Interviewer: The target is a bacterial CENP-V/GFA domain-containing protein.

Target sequence: MVRGSCLCGAVRFEIDQVRALTHCHCANCRKLTGAAFATYAHVDADKFRFVAGEDMTVAYESAPGSFRHRCKTCGCLTPGKASYLPTVSIPAGLLDDDPDVRPRLHVFTSSRAPWWTIQDDLPQHEKWVPGYEPKS

Starting binder: MTEGEKEELAQEFFQTAIIFDDLESAGEFFRELMELNLTVSQVKKAEKVYFKLYKKLGKKGAKKVIKKALAFARRLAQ

In silico complex, binder last:
């Protein structure tokens, strides 16, 4: 079991198993976090539960029916109401326990910050996974 | 759809596809899906069909999953 919380502790959750960690370099993720990239923990929706503060989040509708959530007290980017798909993606910095998995890859590296350079040997994708990238 | 909307949809779809551990099949489906001039709502419906079929058929059935999910998506485009 992996516990997580926002900075002020008002939003708290538990995860039975983290399935994957990934790094996203897209402009939206950089702006949402204020960081060179965002690391997300990807979890089956039925293995995630709030233990406090689900009602303490505010939503920003980033696309029709797609939401980004923050704690309304401390402003941390948080998980929120489940998406239209059967997953929850959690900013990995909110995890209070080691998820026992490590990052698998980088996506949207075409939008990476010009002031930071990837230092690991993980696969890098200009957009996201193979097959979506523009044909050459 | 705007380029920003396409990127958000791509990220949400990817985050589920990574759990199914067959990014190649998911990528093939998504690229074809984006060529159909669907609304955001229609794209999301087709994505739900893709994952529902993938759960049933698995990696061995991935070509059939893609074919069936795109057939559904093409009917929405009408």
């Amino acid at each position: 079991m992996v516990r997580g919380s926002c900075l002020c502790g008002a939003v708290r959750f538990e995860i039975d198993q983290v399935r994957a960690l990934t790094h996203c370099h897209c402009a939206n993720c950089r702006k949402l976090t204020g960081a060179a990239f965002a690391t997300y923990a990807h979890v089956d929706a039925d293995k995630f539960r709030f233990v406090a503060g689900e009602d303490m989040t505010v939503a920003y509708e980033s696309a029709p029916g797609s939401f980004r959530h923050r704690c309304k007290t401390c402003g941390c980017l948080t998980p929120g109401k489940a998406s239209y798909l059967p997953t929850v993606s959690i900013p990995a910095g909110l995890l209070d326990d080691d998820p026992d998995v490590r990052p698998r890859l980088h996506v949207f590296t075409s939008s990476r910050a010009p002031w930071w350079t990837i230092q690991d040997d993980l696969p890098q994708h200009e957009k996201w996974v193979p097959g979506y990238e523009p044909k050459s | 759809m705007t380029e920003g909307e396409k990127e958000e949809l791509a990220q949400e779809f990817f985050q589920t596809a990574i759990i199914f551990d067959d990014l190649e099949s998911a990528g093939e489906f998504f690229r074809e899906l984006m060529e159909l001039n669907l609304t955001v709502s229609q794209v999301k419906k087709a994505e739900k069909v893709y994952f529902k079929l993938y759960k049933k058929l698995g990696k061995k059935g991935a070509k059939k999953v893609i074919k069936k999910a795109l057939a559904f998506a093409r009917r929405l485009a009408q």

Designer: Every structure and outcome here is a model's prediction, untested by experiment.

Interviewer: The first candidate is R31E, where the binder's arginine rests against target Y132. Is it predicted to bind more strongly or more weakly than the parent sequence, our best design so far?

Designer: Neither; predicted binding is about equivalent, so the parent sequence stays. Glutamate only grazes Y132, suggesting that the arginine's contact contributes little.

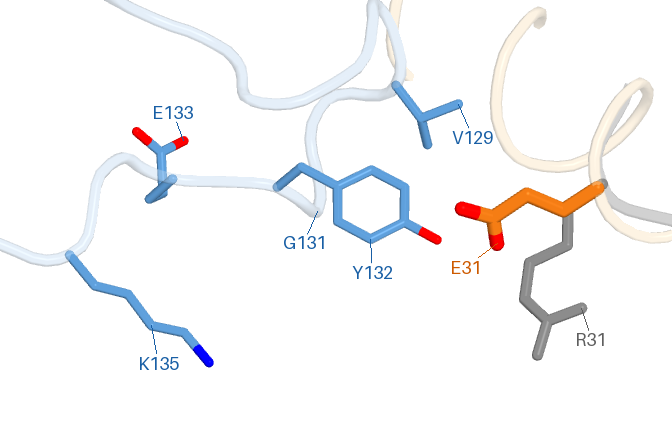
R31E near target Y132 and E133, with the old side chain gray, the new one orange and target residues blue. Dashes in these pictures mark polar contacts in a single prediction; the text follows the consensus of the predictions, so the two can differ.

Interviewer: Take K6R, E8K, L9H and A10S in helix 1. Binder E8 hydrogen-bonds to target S62 and forms a salt bridge with R68. K6 has no lasting contact, L9 brushes target Y84, and A10 meets target W128. Is this bad news for predicted binding?

Designer: Yes, very bad news. H9 and S10 gain hydrogen bonds to target Y84 and Y132, but K8 loses the glutamate's polar interactions. Placing positive charge near target R68 may be costly, though no mutation is isolated.

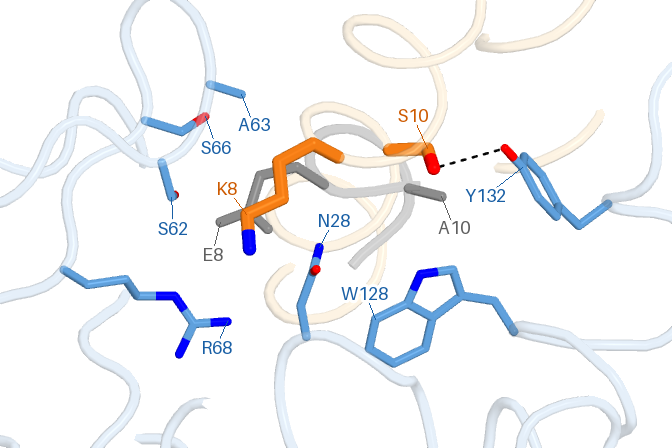
E8K and A10S with target S62, R68, W128 and Y132.

Interviewer: Binder E12 hydrogen-bonds to target S66 and lies against Y84. Is E12D predicted to bind less well than the parent sequence?

Designer: No, about as well, and it isn't kept. The shorter aspartate still reaches Y84 but loses S66, while binder E8 and Q11 lose their bonds to target R68. The contacts don't explain why this is tolerated.

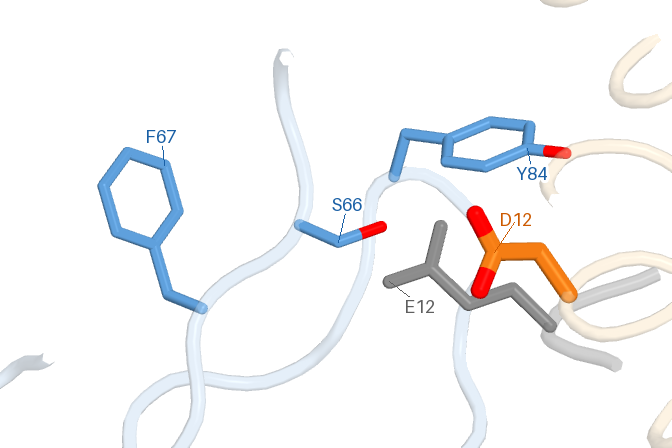
E12D with target S66, F67 and Y84.

Interviewer: Is K6I, at a binder position with no stable target partner, tolerated without loss of predicted affinity?

Designer: Yes, with predicted affinity essentially unchanged, so K6 stays. Isoleucine just skims target Y132 and P134, probably too lightly to help.

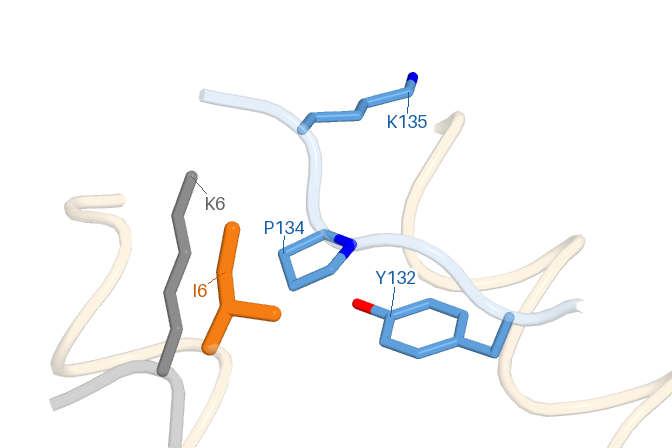
K6I with target Y132, P134 and K135.

Interviewer: In helix 3, binder K48 leans on target Y84. Rate K48A for predicted binding: helps, hurts, or neutral?

Designer: It hurts. Alanine hardly reaches Y84, which suggests that lysine's long hydrocarbon stem usefully covers the ring.

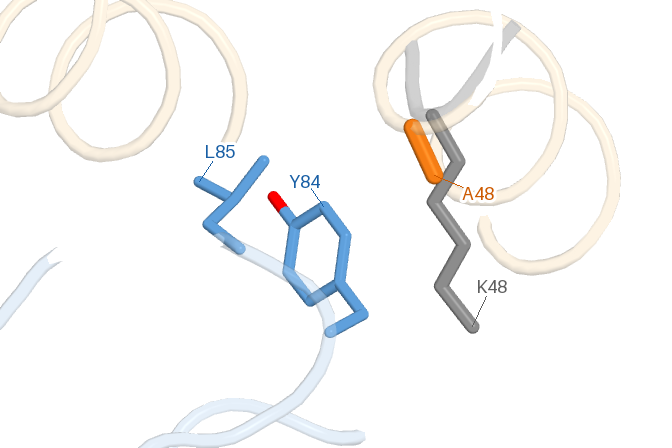
K48A with target Y84 and L85.

Interviewer: Now E8D, A10D, F14L and A26E. Binder E8 bonds to target S62 and R68, while F14 nestles among target T22, L105, V107 and W128. A10 touches that tryptophan too, and A26 does so faintly. Might this candidate be expected to bind more poorly?

Designer: Yes, much poorer binding is expected. D8 loses those bonds, and L14 keeps only V107 of its former partners, shifting toward target V129 and Y132. D10 still meets target W128, and E26 reaches Y132. Shortening the side chains at 8 and 14 is a plausible cause, but the effects can't be separated.

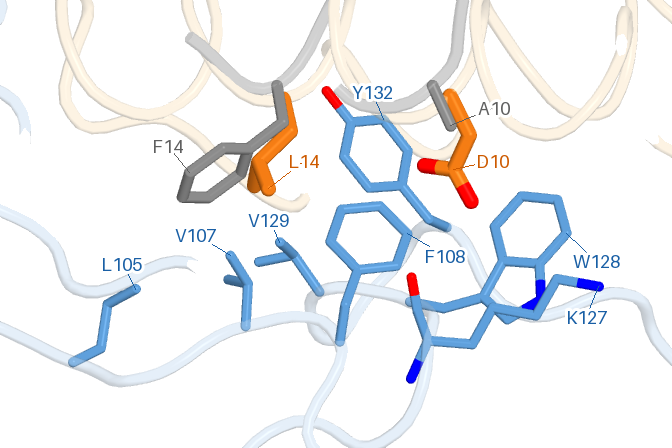
F14L and A10D with target L105, V107, W128 and Y132.

Interviewer: Binder Q11, within helix 1, hydrogen-bonds to target R68. Which better describes Q11P in the predictions: a stronger binder than the parent sequence, or a weaker one?

Designer: A far weaker one. Proline touches target F108, but both position 11 and binder E8 lose their bonds to R68. Lacking a backbone amide hydrogen, proline probably also distorts the helix.

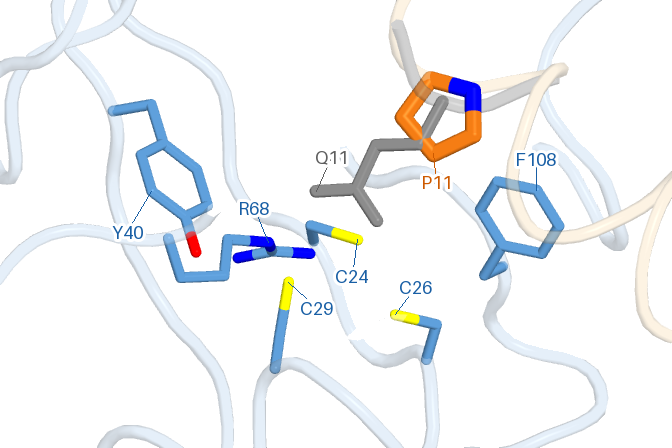
Q11P with target Y40, R68 and F108.

Interviewer: Binder I18 sits against target T22, H42 and R104. Is I18Q bad news for modelled binding?

Designer: Yes, very bad news. Glutamine retains T22 and H42 and makes a backbone hydrogen bond with R104, but nearby binder F14 loses target T22 and L105. A polar amide probably suits this patch less well than a branched hydrocarbon.

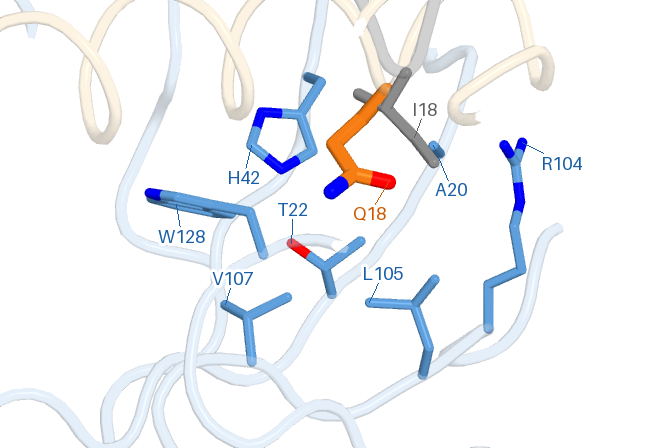
I18Q with target T22, H42, R104 and L105.

Interviewer: Binder K44 hydrogen-bonds to the backbone of target P64 and G65 and touches Y84. Does K44F bind less well in the predictions?

Designer: Yes, far less well. Phenylalanine contacts G65 and Y84, but its ring cannot supply those hydrogen bonds. The target loop's carbonyls likely need a donor such as lysine's amino group.

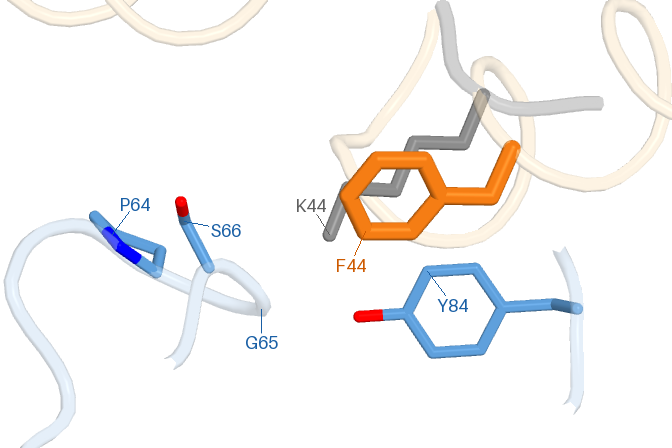
K44F with target P64, G65 and Y84.

Interviewer: Consider L9A, E24A, F30N and K48R. Binder F30 rests on target W128, K48 and more lightly L9 meet target Y84, and E24 has no regular partner. Are these tolerated without loss of predicted affinity?

Designer: No, predicted affinity drops sharply. N30 leaves W128 and hydrogen-bonds to the backbone of target Y132, while R48 adds a bond to that of Y84. The alanines change little in their own contacts. Losing aromatic contact with W128 may matter, though F30N isn't tried alone.

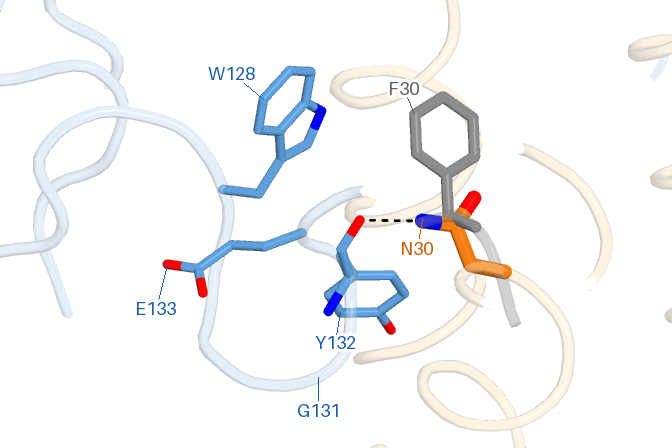
F30N with target W128, G131 and Y132.

Interviewer: Next are E5L, K6L, L9V and A10E. Binder E5 touches target P64, K6 is largely free, L9 grazes target Y84, and A10 meets target W128. For predicted binding, does this help, hurt, or do neither?

Designer: It hurts. L5 moves to target A63, E10 lies against target F108 and W128, and L6 and V9 remain peripheral. These contacts point to no clear cause.

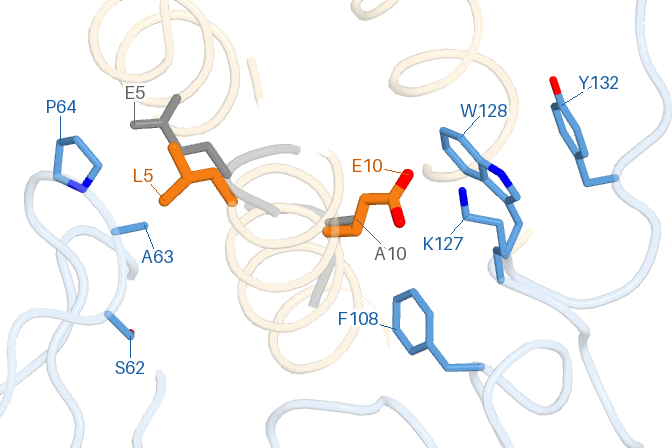
A10E and E5L with target A63, P64, F108 and W128.

Interviewer: Binder E47 both touches and hydrogen-bonds to target Y84. Might E47S be expected to bind more poorly?

Designer: No, similar binding is expected, and the parent sequence stays. Serine only brushes target Y84 and L85, so that hydrogen bond seems dispensable.

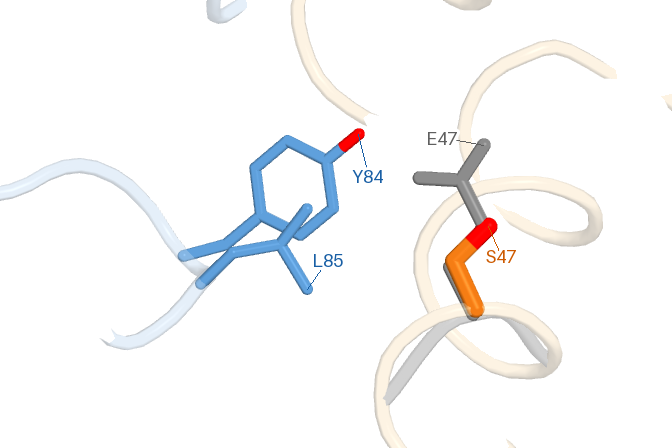
E47S with target Y84 and L85.

Interviewer: Now K6G, L23Y, E24Y and F30Y. Binder K6 and E24 lack persistent contacts, L23 skims target L105, V129 and P130, and F30 meets target W128. Is the predicted binding stronger or weaker?

Designer: Weaker. Y23 hydrogen-bonds to target R104, Y24 reaches target G131, and Y30 switches to target Y132. Meanwhile binder F14 loses target T22, L105 and V107. Together, the mutations may shift that phenylalanine out of place.

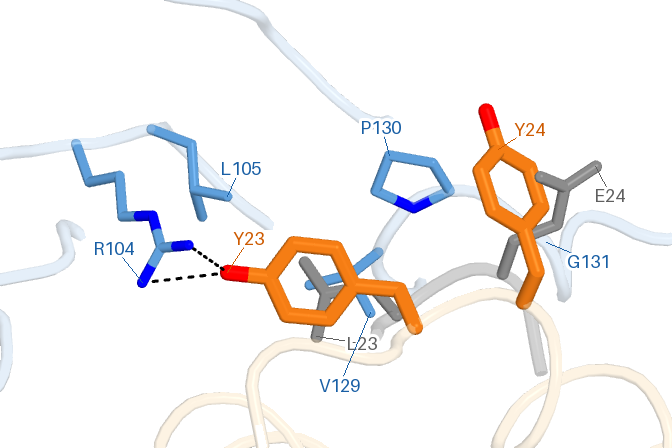
L23Y and E24Y with target R104, V129, P130 and G131.

Interviewer: Take E8M, T16S, I19M and V40F. Binder E8 bonds to target S62 and R68. T16 touches target L85 and P86 and bonds to T87, I19 meets target R19, H42 and V43, and V40 grazes target P64. Is this bad news for predicted binding?

Designer: Yes, it is. S16 keeps the T87 bond, M19 extends to target D44 and T87, and F40 covers target A63 and P64. But M8 loses the glutamate's bonds, which may outweigh the added contact, although the combination leaves that uncertain.

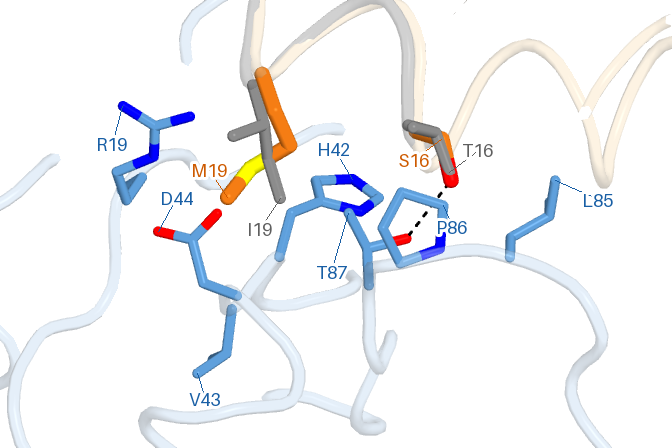
I19M and T16S with target R19, H42, L85 and T87.

Interviewer: Consider E7R, A10E, Q15H and R31E. Binder E7, A10 and R31 touch target F108, W128 and Y132 respectively, while Q15 meets target H42 and hydrogen-bonds to S89. Is this candidate predicted to bind less well?

Designer: No, it is predicted to bind better, and becomes the parent sequence. R7 hydrogen-bonds to target N28. E10 forms a salt bridge with target K127 and a hydrogen bond with W128. H15 keeps the glutamine's partners and adds target Y40, while E31 still meets Y132.

The new interactions plausibly help, but no single mutation earns the credit. R31E alone is neutral, and A10E also appears in an unfavorable combination, where it lacks the K127 bridge.

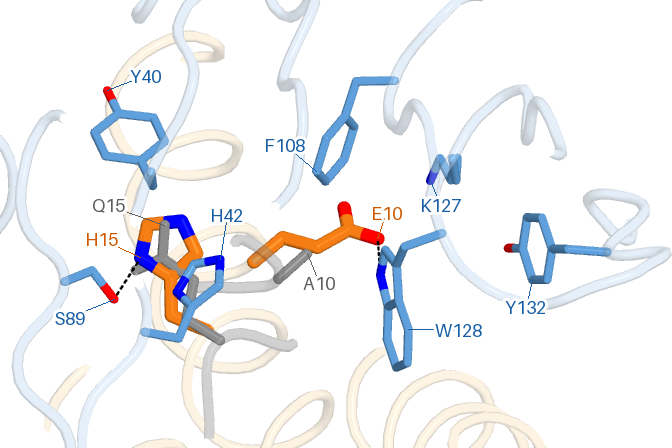
Q15H and A10E with target Y40, H42, S89, K127 and W128.

Interviewer: Binder T16 lies against target L85 and P86 and hydrogen-bonds to T87. Is T16G tolerated without loss of predicted affinity?

Designer: Yes, and predicted affinity even improves, so T16G is carried forward. Glycine makes a backbone hydrogen bond with T87, and binder E12 gains a bond to target Y84 and contact with L85. Glycine usually destabilizes helices, but removing the side chain may let this one settle closer to the target.

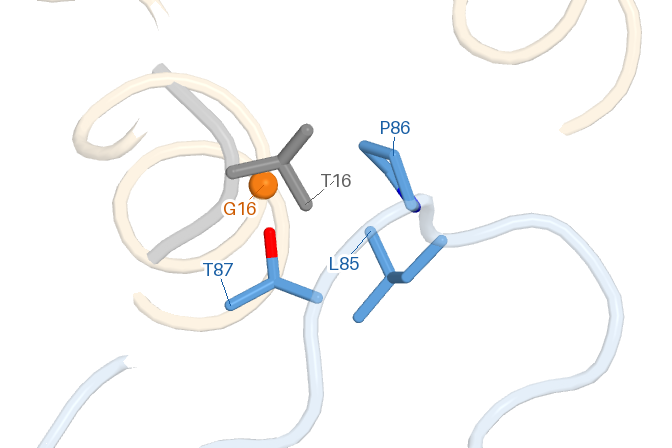
T16G with target L85, P86 and T87.

Interviewer: Binder E8 now hydrogen-bonds to target N28 and S62 and pairs with R68. Rate E8Y for predicted binding: helps, hurts, or neutral?

Designer: It hurts. Tyrosine keeps the N28 bond and spreads over target S62, A63 and S66, but loses the S62 bond and the salt bridge. As with lysine, aspartate and methionine here, the likely shortfall is not having both negative charge and sufficient reach.

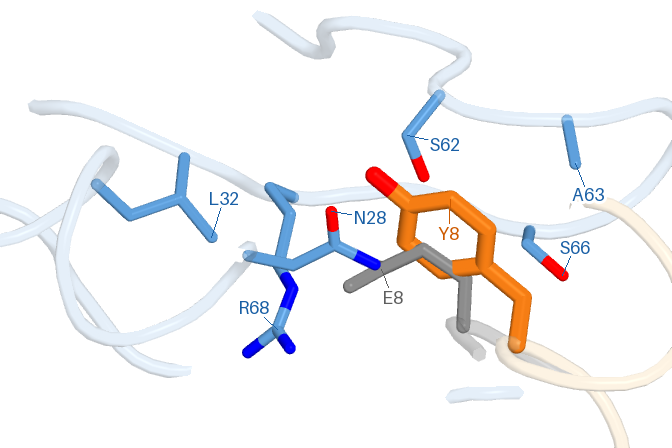
E8Y with target N28, S62, A63 and R68.

Interviewer: Binder E10 touches target F108, pairs with K127 and hydrogen-bonds to W128. Might E10M be expected to bind more poorly?

Designer: Yes, much poorer binding is expected. Methionine contacts target F108, W128 and Y132, with a backbone bond to W128, but the salt bridge disappears. Binder G4 and R7 also lose their bonds to target N28. Hydrophobic contact apparently cannot replace the carboxylate here.

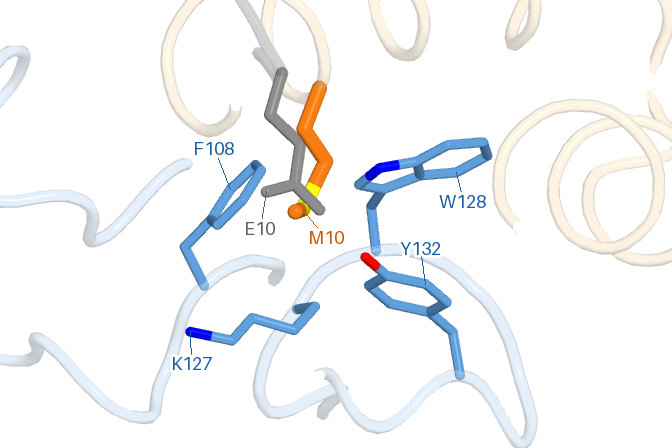
E10M with target F108, K127, W128 and Y132.

Interviewer: Which design is best overall?

Designer: The one carrying E7R, A10E, Q15H, T16G and R31E. It is predicted to bind far better than the starting binder, with a confidently modelled interface.

Final sequence: MTEGEKRELEQEFFHGAIIFDDLESAGEFFEELMELNLTVSQVKKAEKVYFKLYKKLGKKGAKKVIKKALAFARRLAQ

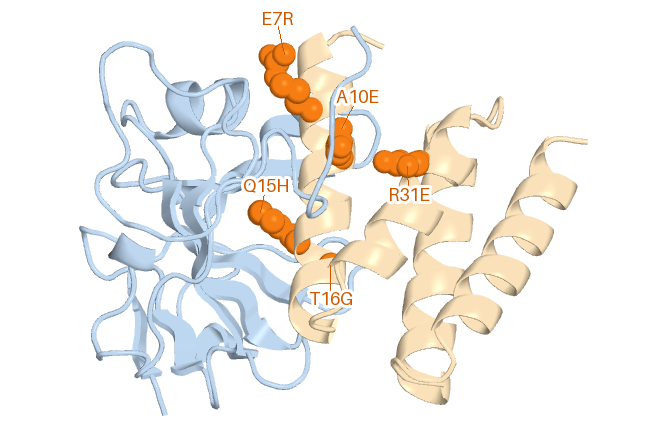
The final complex, with the target pale blue, the binder pale orange and side chains that differ from the start as orange spheres.

Interviewer: What does this target want from a binder?

Designer: The predictions favor an unbroken helix 1 carrying most of the interface, with glutamates at binder positions 8 and 10 facing target R68 and K127. They favor glycine over threonine at 16, beside target T87, and hydrophobic I18 against target T22 and H42. On helix 3, they favor lysine at 44 to bond with the target's P64 and G65 backbone, and a long side chain at 48 to cover target Y84.

Aromatic binder residues F14 and F30 around target W128 also look useful, as do binder R7 and H15, though that evidence comes from combined mutations. Binder positions 6, 12, 31 and 47 tolerate the single mutations tried.

The predictions argue against proline at 11, a polar amide at 18, trimming 48 to alanine, or trading the charged side chains at 8, 10 and 44 for hydrophobic bulk.